User: The target is a BON domain-containing protein from a Planctomycetales bacterium.

Target sequence: MMTAEPTKPARHSPADIAASILRDSSYQPIRALKCSFRDGVLTIEGRLPNFHMNQLALTAVQDIEGVARIDNKVDVAR

Starting antibody Fv, numbered sequentially along each chain: VH: QVQLVQSGAEVKKPGASVKVSCKASGYSFKKHLTHWVRQAPGQRLEWMGWISPYDGDTRYSQKFQDRVTITRDTSTTTAYMELSSLRSEDTAVYYCALDIISLSGGILTIWGQGTMVTVSS VL: DIVMTQSPDSLAVSLGERATINCKSSQSLLYDDIDQNSLAWYQQKPGQPPNLLIYWASTRASGVPDRFSGSGSGTDFTLTISSLQAEDVAVYYCHQDYDDNWTFGGGTKVEIK

Co-folded model of the target and the binder:
């Protein structure tokens, strides 16, 4: 029988890491995006005014440890 | 420091194609979109398109969409712009530029040195 | 295409004096719900690539001197150099990234009078 040690203080979740990255963006609409993470899937949602900004957001968060797939739920609308 | 180094000057005949390279160093190639912008002598800047490092998605200027192809090679940290069916009015300096997502950035903050492409008979 | 019209085509200004450059777009560049104008200003010196000065109409890029300021909204925008320096001799371009077909203005050449 192996007793679990208390885990170290919680590390930032992939969602928290993604939100922090997007908050540093020079593009204001990107800073407002919402992130969530479940079962290896990082979800990004909100509204962006063009496809360029959507690709910037996806590019910014593509290499986060623990993320197997990004679900892009951003609404691109002017 | 991030640097973009472009391939050397080219001389082409009408009807040919040109492929210009843009090698990134000193920064993660995966962290930004690469844009291409040209400038004919004495003329305004013209945006040609961008490529995303995320999924390779591209957007092209309506003016160039039938003749331009933008690609990238992650293993060599290099982006490419190919313009086909060249005409004399395609004589220009071709720039690559980065779209940096950090707070210190902005739109097209880092530019390559430019590549002169001359189209003449 | 969104047409970007700059005026004047050229401008001569004495050292230390104010230079004013105008840019008009054929349609609004304002995203109303976030109060953001998709308008940038670039400086280009001979033989050099462009250098970003201002984005979102009024936000100064990192390292750009305080004498450069941008203003305006919607379709009418202004770049102001409050006290022209010798190193400010260049061509200045406005640029829109509102839609997915980006365009630049025709440029304004600034010279020392």
């Amino acid at each position: 029988m192996m007793t679990a040690e208390p885990t170290k203080p919680a590390r930032h979740s992939p969602a928290d890491i993604a939100a922090s990255i997007l908050r540093d963006s020079s593009y204001q609409p990107i800073r407002a995006l919402k992130c969530s993470f479940r079962d290896g899937v990082l979800t990004i949602e909100g509204r962006l005014p063009n496809f360029h900004m959507n690709q910037l957001a996806l590019t910014a968060v593509q290499d986060i440890e623990g993320v197997a797939r990004i679900d892009n739920k951003v609404d691109v609308a002017r | 420091q991030v640097q973009l180094v472009q391939s050397g000057a080219e001389v082409k005949k009408p009807g040919a194609s040109v492929k210009v390279s843009c090698k990134a160093s000193g920064y993660s190639f995966k962290k930004h979109l690469t844009h291409w912008v040209r400038q004919a002598p004495g003329q305004r800047l013209e945006w040609m398109g961008w490529i995303s490092p995320y999924d390779g998605d591209t957007r092209y200027s309506q003016k160039f969409q039938d003749r331009v192809t933008i690609t990238r090679d992650t293993s060599t940290t290099t982006a490419y712009m190919e313009l086909s069916s060249l005409r004399s009015e395609d004589t220009a300096v071709y720039y690559c530029a980065l779209d940096i997502i950090s707070l210190s950035g902005g739109i097209l903050t880092i530019w390559g040195q430019g590549t002169m492409v001359t189209v003449s008979s | 295409d969104i047409v970007m019209t700059q005026s004047p085509d050229s401008l001569a200004v004495s050292l230390g004096e104010r230079a004013t450059i105008n840019c008009k777009s054929s349609q609004s560049l304002l995203y109303d719900d976030i109060d953001q104008n998709s308008l940038a200003w670039y400086q280009q010196k001979p033989g050099q690539p462009p250098n970003l000065l201002i984005y979102w109409a009024s936000t100064r890029a990192s390292g750009v001197p305080d004498r450069f300021s941008g203003s305006g909204s919607g379709t009418d925008f202004t770049l102001t150099i409050s006290s022209l320096q010798a190193e400010d001799v260049a061509v200045y371009y406005c640029h829109q990234d509102y839609d997915d077909n980006w365009t630049f203005g025709g440029g304004t050449k600034v010279e020392i009078k």

Model: All structures and binding effects discussed here come from prediction rather than measurement.

User: What does heavy-chain G106A do?

Model: The modelled interaction is essentially unchanged, so the starting design remains the baseline. In CDR-H3, Gly106 grazes target Tyr27, whereas alanine grazes target His52. The added methyl group seems to find little to hold.

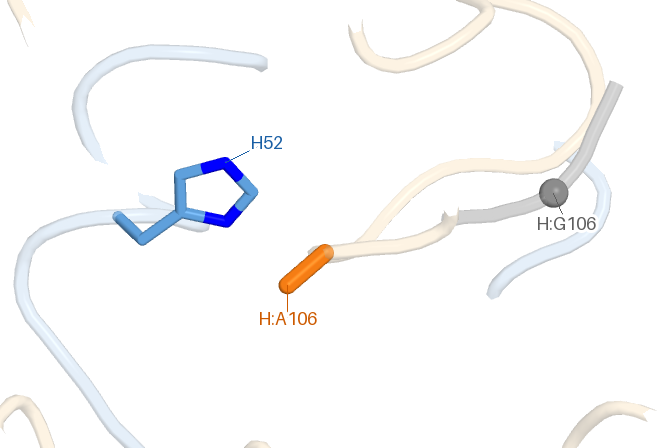
Heavy-chain G106A beside target His52, with the old side chain gray, the new one orange and target residues blue. These views use one predicted model apiece and draw its polar contacts as dashes; only those that persist from model to model count as bonds in the text.

User: What about heavy-chain R59D with G105Q?

Model: This mutant is expected to be a weaker binder and is dropped. Heavy-chain Arg59 in CDR-H2 lies against target Phe51, and Gly105 in CDR-H3 brushes target Ser26. Short, negative aspartate would cover an aromatic ring poorly, but the mutant cannot be reliably placed on the target, so the cause is uncertain.

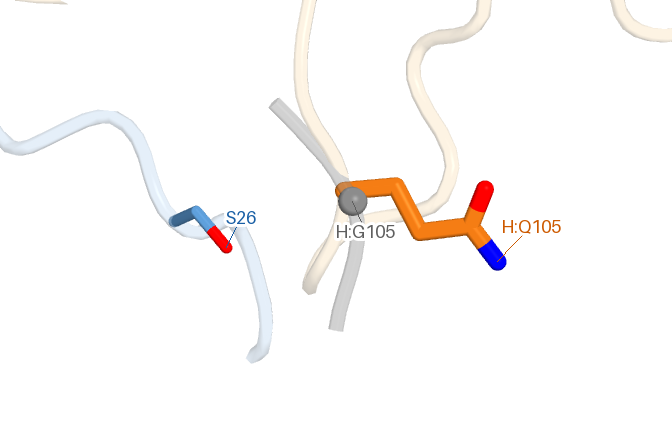
Heavy-chain G105Q with target Ser26.

User: And heavy-chain D55S with D57E?

Model: The modelled interaction gets weaker, and the baseline stands. Both CDR-H2 aspartates only skim target Gln55, which does little to explain the loss. The mutant's predicted position is also too uncertain to describe new contacts.

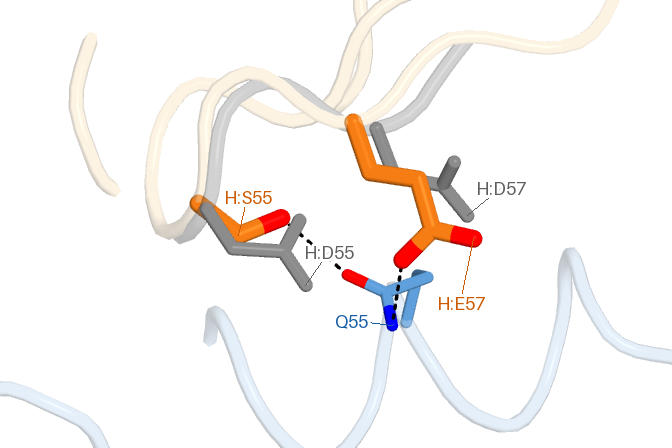
Heavy-chain D55S and D57E with target Gln55.

User: How does heavy-chain S102H with light-chain I34Y fare?

Model: It is expected to be a much stronger binder and becomes the baseline. In CDR-L1, Ile34 rests on target Pro29, while tyrosine covers target Gln28 as well. In CDR-H3, Ser102 makes a backbone hydrogen bond to target Ser26, while histidine has no lasting contact. The broader aromatic surface is a plausible source of the gain, though the two substitutions are not separated.

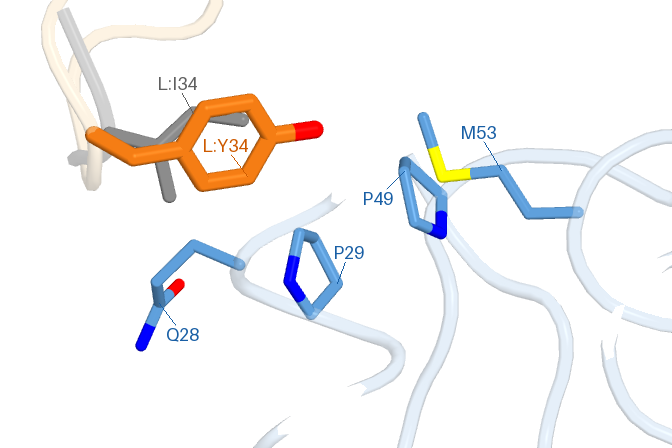
Light-chain I34Y with target Gln28, Pro29, Pro49 and Met53.

User: What happens with heavy-chain R59L and light-chain W102T?

Model: The modelled interaction gets weaker, so neither is kept. Heavy-chain Arg59 leans on target Phe51 and light-chain Trp102, in CDR-L3, on target His52. Both smaller replacements lose steady contact, suggesting that these rings need partners with reach. New contacts from heavy-chain Leu33 and Asp99 to target Leu56, and an Asp99 hydrogen bond to target Tyr27, do not compensate.

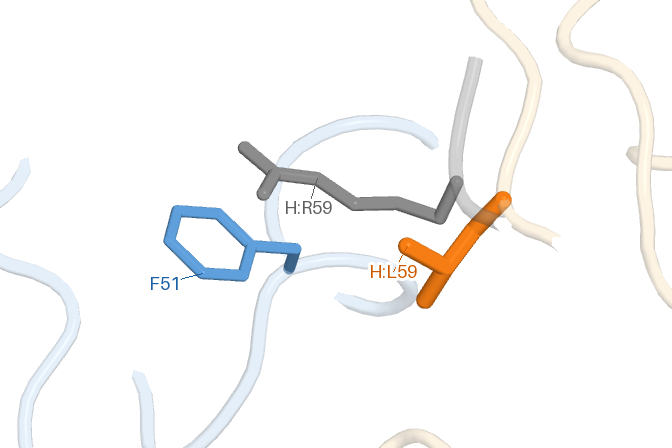
Heavy-chain R59L with target Phe51.

User: What about heavy-chain W50L with light-chain Y34H?

Model: A weaker binder is expected, and the baseline is unchanged. Heavy-chain Trp50 in CDR-H2 spans target Phe51, His52 and Gln55, but leucine retains only Phe51. Light-chain His34 preserves the tyrosine's contacts and adds a hydrogen bond to target Gln28, so losing the broad tryptophan ring is the likelier cause.

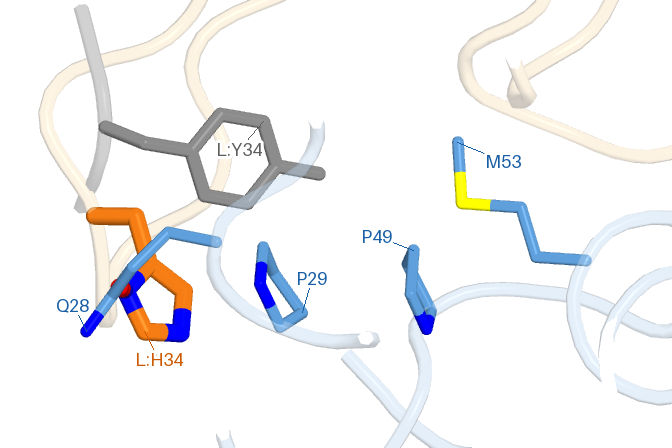
Light-chain Y34H with target Gln28, Pro29, Pro49 and Met53.

User: And heavy-chain L33I?

Model: The modelled interaction stays about level, and leucine is retained. This CDR-H1 residue sits against target Gln55, and isoleucine also reaches target Leu56. Either hydrophobic shape appears to fit.

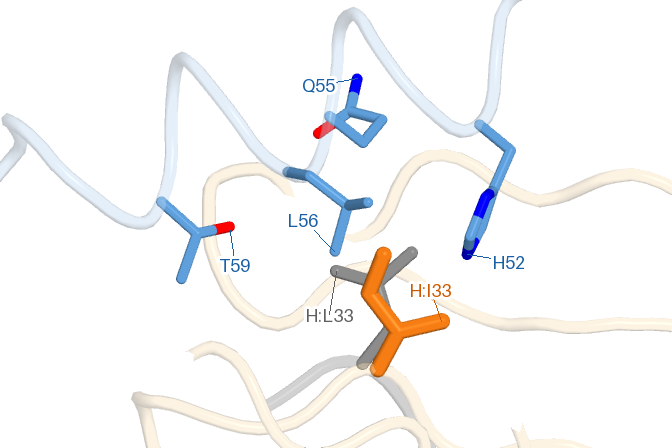
Heavy-chain L33I with target His52, Gln55, Leu56 and Thr59.

User: What do light-chain Y31V and D99F do together?

Model: The modelled interaction gets much weaker, and both are discarded. Tyr31 in CDR-L1 nestles against target Pro49 and Met53 and hydrogen-bonds to target Asn50; valine keeps only Pro49. In CDR-L3, Asp99 merely brushes target Arg78, while phenylalanine contacts target Asn50, Phe51 and Arg78. However, neighbouring light-chain Asp100 loses its hydrogen bond to the backbone of target His52. The added bulk apparently cannot replace these specific interactions.

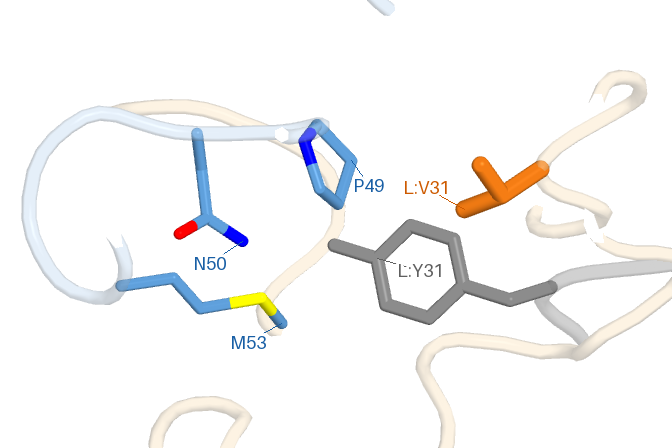
Light-chain Y31V with target Pro49, Asn50 and Met53.

User: How about heavy-chain L103F with S104D?

Model: This mutant is expected to bind about as well as the baseline, which stays. Both CDR-H3 positions only graze target Ser26, before and after, so the new ring and charge probably have little to engage. Heavy-chain Trp50 loses contact with target Phe51 at no evident net cost.

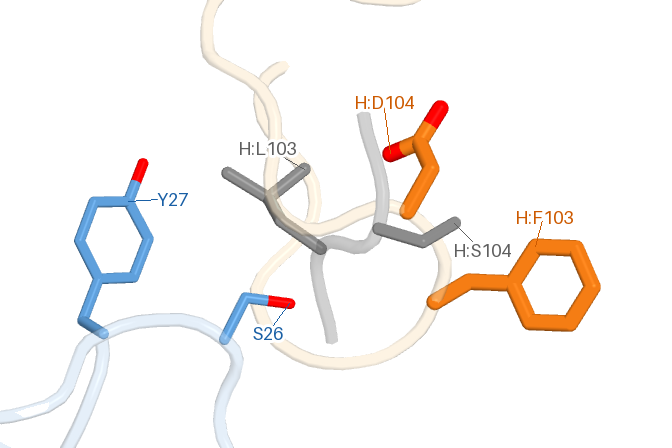
Heavy-chain L103F and S104D with target Ser26 and Tyr27.

User: What does light-chain Y34W do?

Model: The modelled interaction gets stronger, making this the new baseline. Tryptophan keeps the tyrosine's contacts with target Gln28 and Pro29 and extends to target Arg47 and Pro49. Adjacent light-chain Asp33 also gains a salt bridge with Arg47. Aromatic faces stack well on proline rings, which may explain why this patch suits tryptophan.

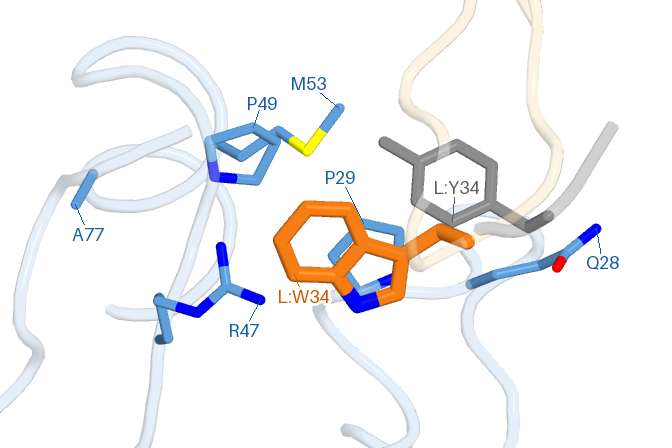
Light-chain Y34W with target Gln28, Pro29, Arg47, Pro49, Met53 and Ala77.

User: And heavy-chain Y54L?

Model: It is expected to be a weaker binder, so tyrosine stays. Tyr54 in CDR-H2 lies across target Leu58, Gln62 and Ile70, and the shorter leucine misses Ile70. Heavy-chain Ile101 picks up target Ala60, but Trp50 loses target Phe51. The tyrosine's reach probably matters, since hydrophobicity alone does not replace it.

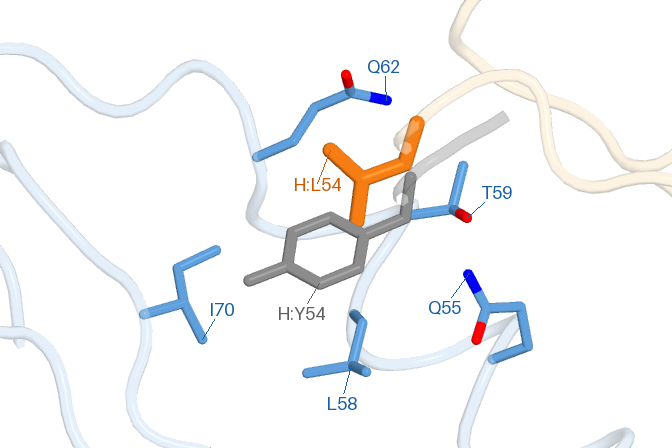
Heavy-chain Y54L with target Gln55, Leu58, Thr59, Gln62 and Ile70.

User: What about heavy-chain I100G with I101P?

Model: A stronger binder is expected, and both substitutions join the baseline. Neither CDR-H3 position touches the target consistently, before or after, so their contacts do not explain the gain. Flexible glycine beside rigid proline may favor a useful loop shape, but that is an inference.

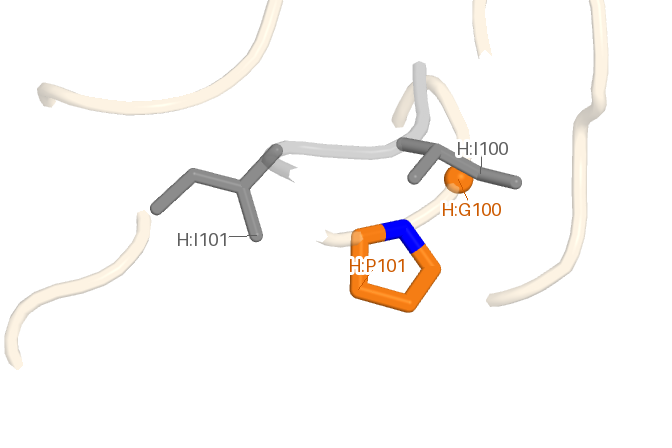
Heavy-chain I100G and I101P, with no target residue near enough to draw.

User: How does heavy-chain P53S with light-chain D99P fare?

Model: The modelled interaction gets much weaker, and the pair is set aside. Heavy-chain Pro53 in CDR-H2 presses against target Thr59, whereas serine just skims Thr59 and Gln62. Light-chain position 99 trades a faint contact with target Arg78 for faint ones with Pro49 and Asn50. New contacts elsewhere, including heavy-chain Tyr54 on target Thr59, do not compensate. Removing one proline and adding another could distort either loop.

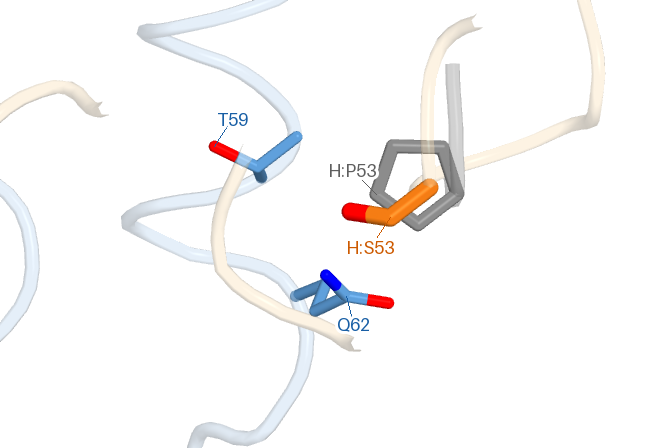
Heavy-chain P53S with target Thr59 and Gln62.

User: What happens with heavy-chain W50L and light-chain Y31A?

Model: This is expected to be a much weaker binder and is not carried forward. Heavy-chain Leu50 loses target Gln55 and only brushes Phe51 and His52. Light-chain Ala31 gives up the tyrosine's contacts with target Pro49, Met53 and Arg78 and its hydrogen bond to Asn50. Light-chain Trp34 also slips off target Gln28. Despite some new contacts nearby, the small side chains probably leave too much surface uncovered.

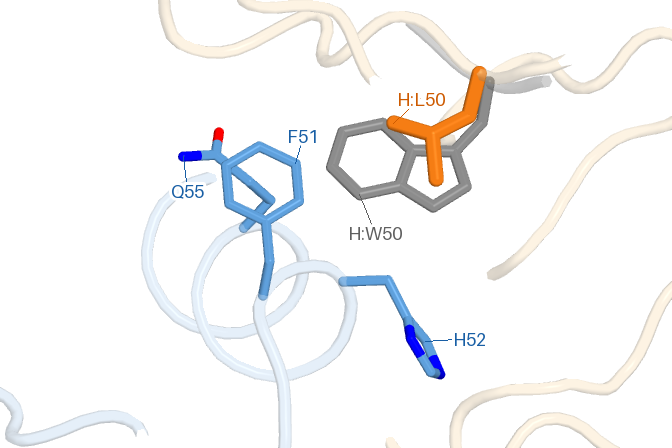
Heavy-chain W50L with target Phe51, His52 and Gln55.

User: And heavy-chain W50Y with light-chain W34I?

Model: The modelled interaction gets weaker, so both tryptophans stay. Heavy-chain Tyr50 holds target His52 but loses Phe51 and Gln55. Light-chain Ile34 retains target Gln28 and Pro29 but loses Arg47 and Pro49. Both cover less of the target, and either could account for the decline.

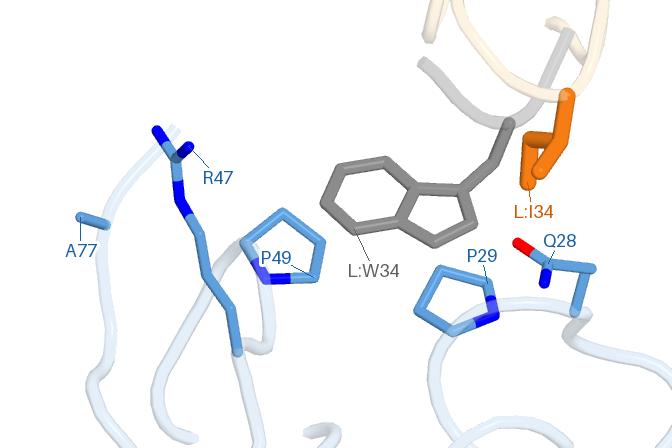
Light-chain W34I with target Gln28, Pro29, Arg47, Pro49 and Ala77.

User: What about heavy-chain G106Y with light-chain D100A?

Model: A much weaker binder is expected, leaving the baseline in place. Heavy-chain Gly106 now makes a backbone hydrogen bond to target Tyr27, which the bulky tyrosine only grazes. Light-chain Asp100 sits against target Asn50 and Phe51 and hydrogen-bonds to the backbone of Phe51 and His52; alanine loses all of this. A carboxylate suits exposed backbone NH groups near the start of a helix, so its removal is a plausible cause, though crowding by tyrosine may contribute.

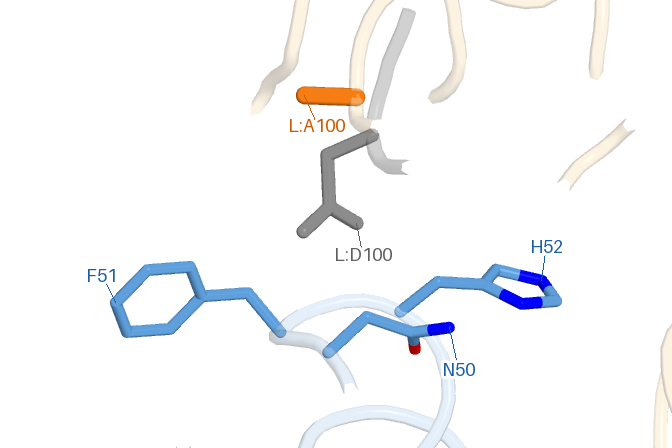
Light-chain D100A with target Asn50, Phe51 and His52.

User: What do light-chain D33N and W34F do?

Model: The modelled interaction is about the same, and the baseline holds. Neutral Asn33 loses the salt bridge to target Arg47. Phe34 also misses Arg47 but still covers target Gln28, Pro29 and Pro49, while light-chain Tyr98 loses target Arg78. These arginine contacts appear dispensable here, perhaps because the aromatic packing on the prolines survives.

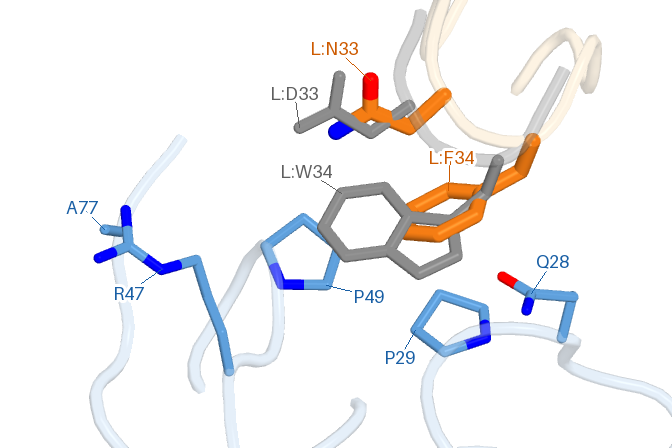
Light-chain D33N and W34F with target Gln28, Pro29, Arg47, Pro49 and Ala77.

User: Which design is best overall, and what does this target want from a binder?

Model: The best carries heavy-chain I100G, I101P and S102H with light-chain I34W. It is expected to be a much stronger binder than the starting design, and its interface is predicted with confidence.

Final sequence: VH: QVQLVQSGAEVKKPGASVKVSCKASGYSFKKHLTHWVRQAPGQRLEWMGWISPYDGDTRYSQKFQDRVTITRDTSTTTAYMELSSLRSEDTAVYYCALDGPHLSGGILTIWGQGTMVTVSS VL: DIVMTQSPDSLAVSLGERATINCKSSQSLLYDDWDQNSLAWYQQKPGQPPNLLIYWASTRASGVPDRFSGSGSGTDFTLTISSLQAEDVAVYYCHQDYDDNWTFGGGTKVEIK

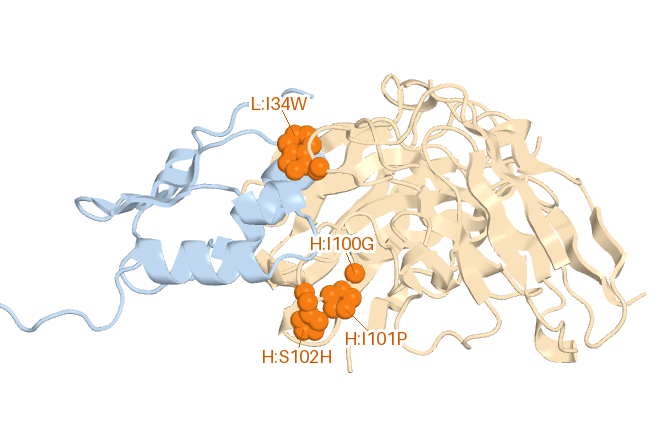
The final complex, with the target pale blue, the binder pale orange and side chains that differ from the start as orange spheres.

The predictions favor broad aromatic side chains at several sites. Light-chain position 34 does best with tryptophan over target Gln28, Pro29 and Pro49, although phenylalanine alongside D33N does about as well. Heavy-chain Tyr54 supplies the reach to target Ile70. Evidence from paired substitutions also supports heavy-chain Trp50 across target Phe51, His52 and Gln55, and light-chain Tyr31 on target Pro49, Asn50 and Met53.

Around target Phe51 and His52, the predictions favor keeping light-chain Asp100 for backbone hydrogen bonds, with heavy-chain Arg59 and light-chain Trp102 against the rings. They also favor heavy-chain Pro53 on target Thr59 and the Gly100–Pro101 pair in CDR-H3. Heavy-chain positions 33, 103 and 104 tolerate the changes tried.

The main things to avoid are small or aliphatic replacements for the interface aromatics and substitutions that cost light-chain Asp100 its hydrogen bonds, since contacts gained elsewhere do not make up for these losses in the models.